Side-chain swaps in a minibinder against a Dyella DUF3077 protein

The target is a DUF3077 domain-containing protein from Dyella, and the sequence used here may be just one domain of it.

Target sequence: MNEKANGAWLTLNTSYYAAPIGNPLTLLDDSYLLLERAHGIVQLMREALQLSPCIDAHALTLALKGVETLMEMSAGSAEEAHVRLAQIGDGWVASQ

Its site is a largely helical surface with an adjoining loop, where hydrophobic and polar side chains mingle. The binder is a 63-residue miniprotein.

Starting design: MTEKQKAVVLAQVEVDKLFYKANPELYKKVEEVEKKVLNGEVTAQEALKQLDEISDEAKRQAQ

The binder's first helix runs along the site, from the target's loop residue Ile55, past Val42, to Leu35 and Met71. Its third helix meets the target's Arg46. All structures and binding outcomes described here are computed, not measured. Each step applies one or two swaps to the running best, which is initially the starting design.

Step 1. Variant Ala7Glu/Leu48His is predicted to be a severely compromised binder. In the running best, Ala7 on the first helix grazes the target's Leu64, and Leu48 on the third rests against the target's Arg46. The variant cannot be placed reliably, so its contacts are unknown. A charge beside a hydrophobic residue could be costly, as could losing the leucine. Neither swap is kept.

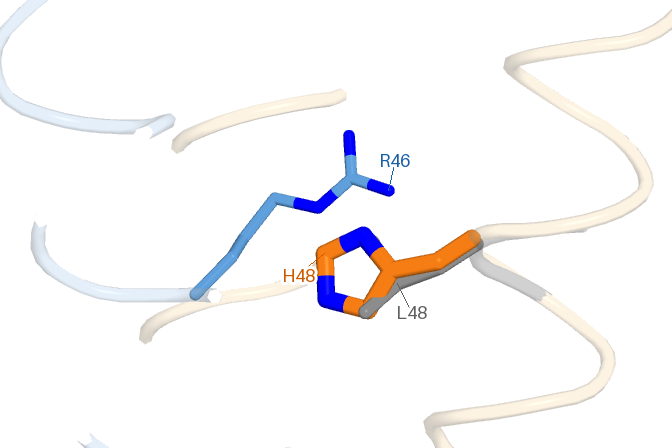
Leu48His is overlaid on the earlier pose beside the target's Arg46, with the old side chain gray, the new one orange and target residues blue. Dashes in these pictures mark polar contacts in a single prediction; the description keeps to bonds found in a majority of the models.

Step 2. Predicted binding under Gln12Lys/Val15Phe is greatly impaired. Midway along the first helix, Gln12 touches the target's Val42 and hydrogen-bonds to its Gln43 and Arg46, while Val15 meets the target's His39 and Met71. No trustworthy arrangement emerges for the variant, which is dropped. Lysine may be repelled by the arginine, and phenylalanine may be too bulky.

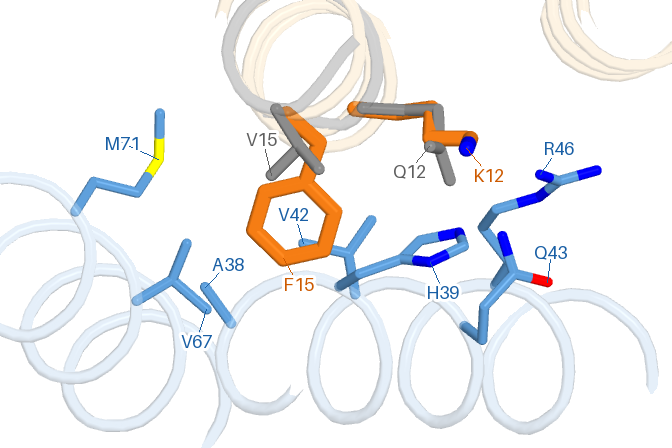
Gln12Lys/Val15Phe is laid onto the earlier pose among target residues including His39, Val42, Gln43, Arg46 and Met71.

Step 3. The Gln5Met/Gln12Asp variant's modelled grip is looser than before. Gln5, early in the first helix, only brushes the target's Leu49, so suspicion falls on the better-connected Gln12, whose hydrogen bonds a shorter aspartate might not reproduce. With two swaps and an uncertain placement, this remains conjecture. Both glutamines stay.

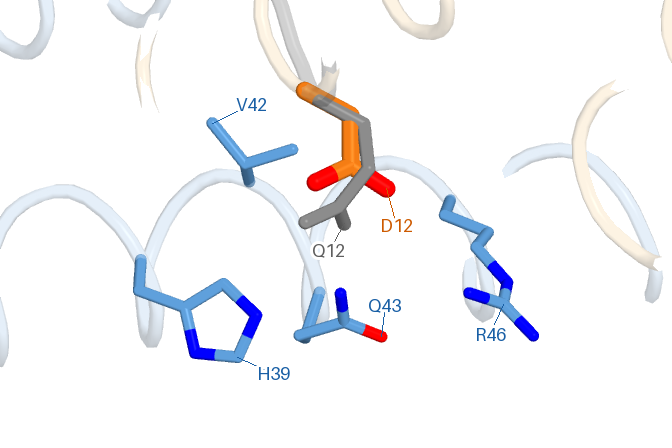
Gln12Asp is shown with the target's His39, Val42, Gln43 and Arg46.

Step 4. Variant Leu48Trp behaves in the prediction as a much poorer binder. Leucine lies against the target's Arg46, whereas the tryptophan variant finds no dependable fit and is discarded. The large double ring may need more room than this position offers.

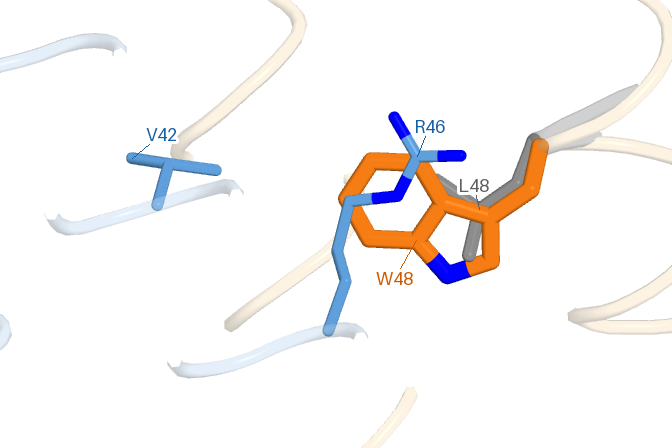
Leu48Trp is superposed on the earlier pose next to the target's Arg46.

Step 5. Computed binding under Leu18Ile/Asp52Ser is sharply impaired. Leu18, late in the first helix, touches the target's Leu35 and Met71, and Asp52 on the third forms a salt bridge with the target's Arg46. The new contacts are unresolved. Neutral serine cannot make that bridge, a plausible cause, although isoleucine's different branching may contribute. The running best stands.

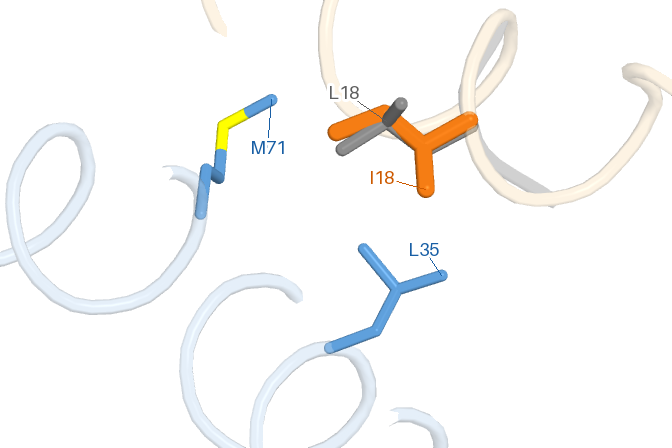
Leu18Ile is overlaid on the earlier pose with the target's Leu35 and Met71.

Step 6. The Glu14Tyr variant's predicted hold on the target is looser than before. Glu14 on the first helix leans on the target's Met71. Aromatic rings often pair well with methionine, yet this variant has no well-defined docking, and the contacts do not explain the loss. Glutamate is retained.

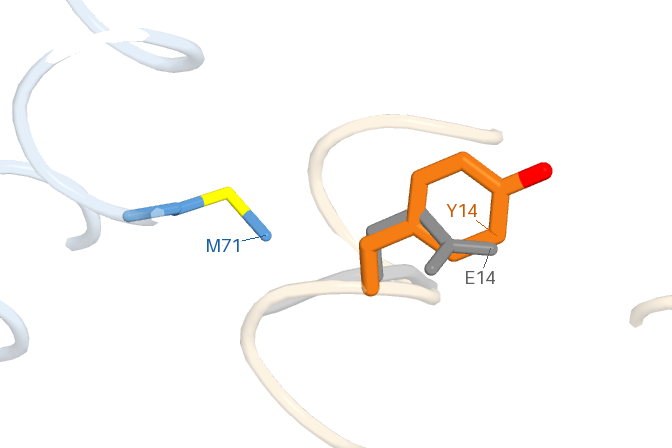
Glu14Tyr appears beside the target's Met71.

Step 7. Variant Val8Gln/Leu48Glu is expected to be a far weaker binder. Val8 on the first helix nestles among the target's Met45, Arg46, Leu49 and Leu60, and the binder's Leu48 touches the same arginine. The variant's position is uncertain, but a longer, polar glutamine seems ill suited to that mostly hydrophobic cluster. The pair is set aside.

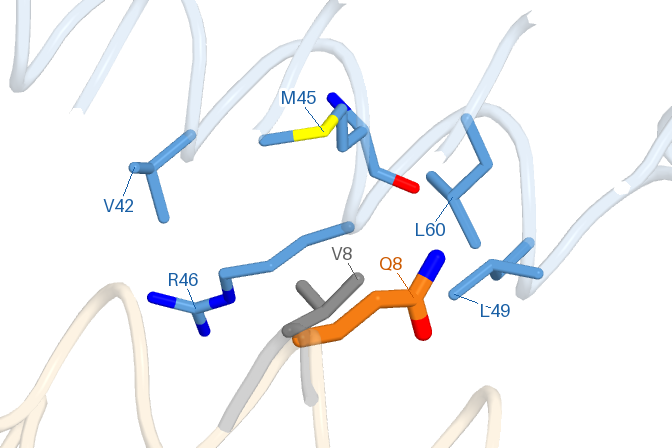
Val8Gln is laid onto the earlier pose amid the target's Val42, Met45, Arg46, Leu49 and Leu60.

Step 8. Modelled binding under Leu48Glu alone is impaired. Glutamate keeps leucine's contact with the target's Arg46 and adds a hydrogen bond to the target's Gln50, while the binder's Gln12 gains packing against the arginine. These additions may not repay the cost of stripping water from a carboxylate, and leucine stays. The milder loss suggests that Val8Gln does harm of its own in step 7.

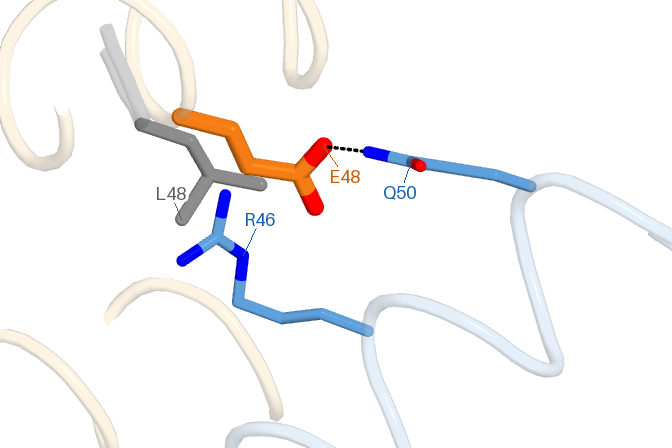
Leu48Glu is drawn with the target's Arg46 and Gln50.

Step 9. The Val15Thr variant's computed grip is much looser than before. Valine sits against the target's His39 and Met71, while the threonine variant yields no reliable complex. Because threonine has nearly the same shape, with a hydroxyl replacing a methyl, the position appears to need a nonpolar surface. Valine remains.

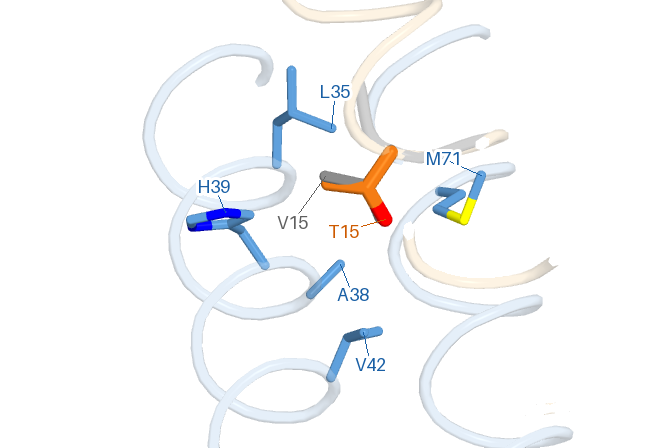
Val15Thr is shown among the target's Leu35, Ala38, His39, Val42 and Met71.

Step 10. Variant Asp52Glu is predicted to be a badly compromised binder. Glutamate preserves the charge that pairs with the target's Arg46 and adds just a methylene, yet the variant cannot be docked with confidence. The salt bridge probably depends on reach as well as charge, and aspartate is kept.

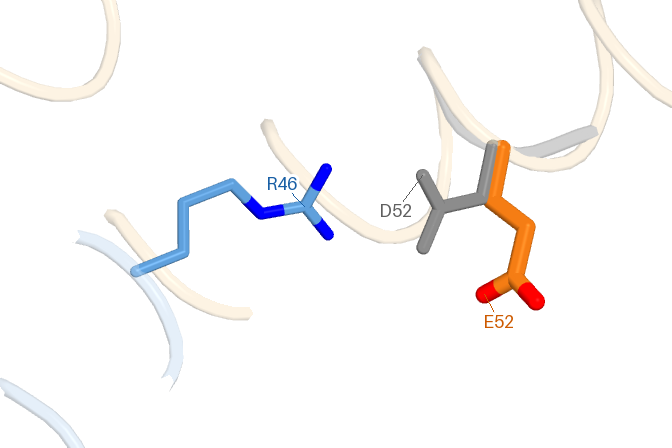
Asp52Glu is superposed on the earlier pose near the target's Arg46.

Step 11. Binding under Leu18Tyr/Leu48Ile is expected to be impaired. Tyrosine retains leucine's contacts with the target's Leu35 and Met71 and also reaches its Ala75, while isoleucine still meets the target's Arg46. These contacts offer no clear reason for the decline. The starting design is still the running best.

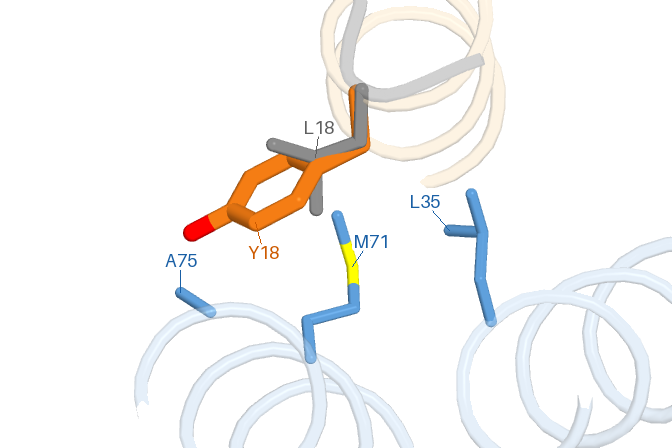
Leu18Tyr appears with the target's Leu35, Met71 and Ala75.

Step 12. The Phe19Lys/Leu48Phe variant's predicted grip is tighter than before. Phe19 on the first helix spreads over the target's Tyr32, Leu35, Glu36 and His39, whereas lysine merely skims that leucine. Phe48 maintains contact with the target's Arg46, which loses its hydrogen bond to the binder's Gln12. A single flat ring may suit the arginine, and lysine may benefit from the target's nearby Glu36, but neither swap can be credited alone. Both are carried forward.

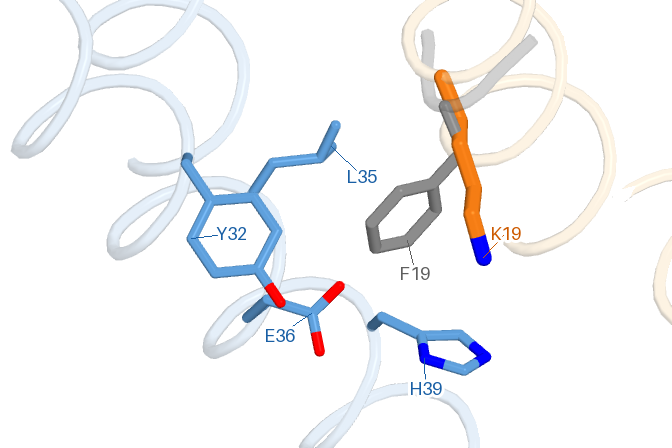
Phe19Lys is drawn with the target's Tyr32, Leu35, Glu36 and His39.

Step 13. Variant Ala11Asn is modelled as a far poorer binder. Ala11 on the first helix makes only glancing contact with the target's Val42 and Leu64, and the variant has no secure placement. That light contact may mark a tight hydrophobic space that cannot accept a larger polar group. Alanine stays.

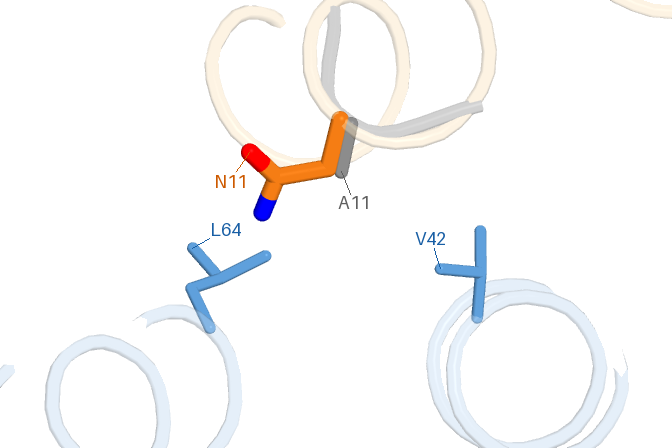
Ala11Asn is overlaid on the earlier pose with the target's Val42 and Leu64.

Step 14. Computed binding under Lys4Gln is improved. At this position near the start of the first helix, both side chains hydrogen-bond to the backbone of the target's Ile55 and touch its Leu49 and Leu60. Glutamine gives up the target's Ala57 but settles against its Cys54 and Ile55, while the binder's Val8 loses touch with the target's Leu60. The shorter, neutral amide seems to fit the loop more closely, and it joins the running best.

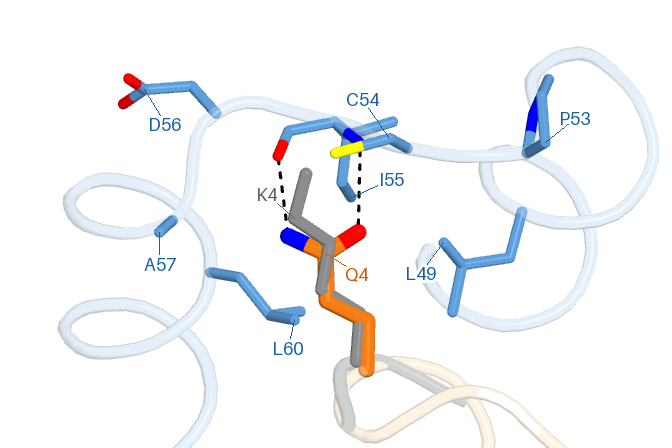
Lys4Gln is shown with target residues including Leu49, Cys54, Ile55, Ala57 and Leu60.

Step 15. The Glu14Ala/Leu18Ala variant's modelled hold is tighter than before. Ala14 still meets the target's Met71, and Ala18 keeps the target's Leu35 while releasing the methionine. Small, helix-favoring alanines may steady the first helix or let it seat more easily, although their separate effects are unknown. Both are adopted.

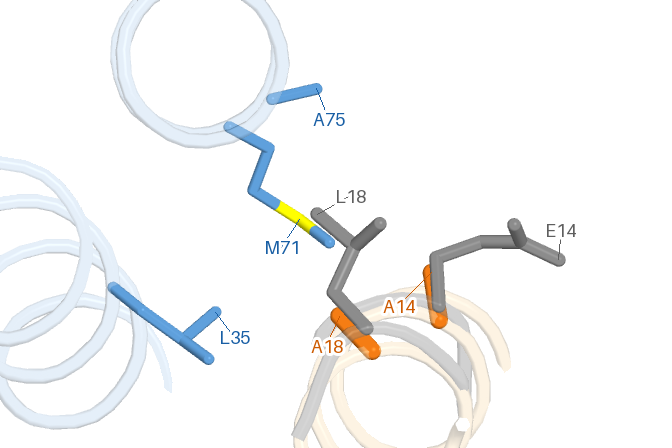
Glu14Ala/Leu18Ala appears with the target's Leu35, Met71 and Ala75.

Step 16. Variant Gln5Glu/Ala18Leu is predicted to be a much weaker binder. Glu5 presses on the target's Leu49, which glutamine only grazes. Leu18 keeps the target's Leu35 and regains its Met71, and the binder's Gln12 gains a hydrogen bond to the target's His39. A charge against leucine, renewed bulk at position 18, or both could outweigh these additions. Neither swap is kept.

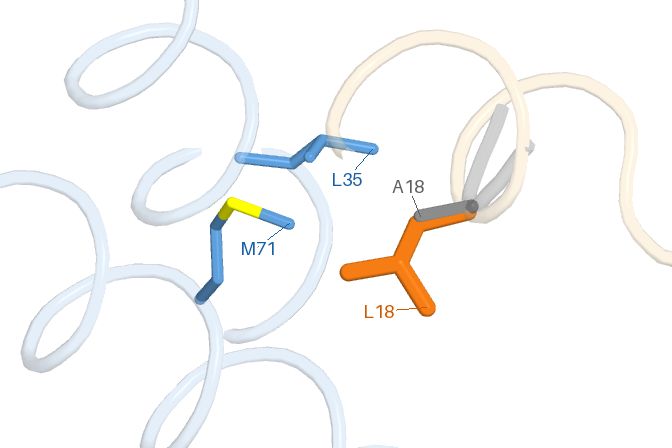
Ala18Leu is drawn beside the target's Leu35 and Met71.

The best design overall is that of step 15, Lys4Gln/Glu14Ala/Leu18Ala/Phe19Lys/Leu48Phe. Its interface is confidently modelled, and its predicted binding is far better than the starting design's.

Final design: MTEQQKAVVLAQVAVDKAKYKANPELYKKVEEVEKKVLNGEVTAQEAFKQLDEISDEAKRQAQ

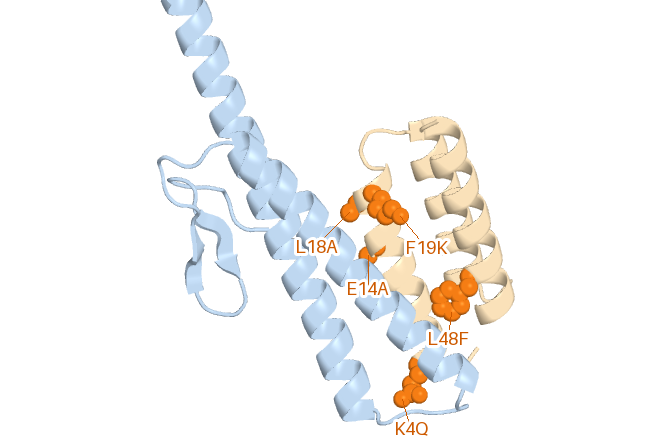
The whole final complex shows the target in pale blue and the binder in pale orange, with side chains that differ from the start as orange spheres.

Against this target, the predictions favor a first helix with compact side chains along its contact face. Gln4 engages the backbone of the target's Ile55, nonpolar Val8 meets the cluster around the target's Met45 and Leu49, Gln12 rests on the target's Val42, and Val15 covers the target's Ala38, His39 and Met71. Alanine suits binder position 11 and, as a pair, positions 14 and 18. On the third helix, the predictions favor meeting the target's Arg46 with a salt bridge from Asp52 and packing from Phe48, the latter supported only together with Lys19.

They disfavor polar replacements for the binder's Ala11, Val15 and probably Val8, along with tyrosine at position 14, tryptophan or glutamate at 48, and a longer acid at 52. Added contacts alone are a poor guide here, since several variants gain them and are still predicted to bind less well.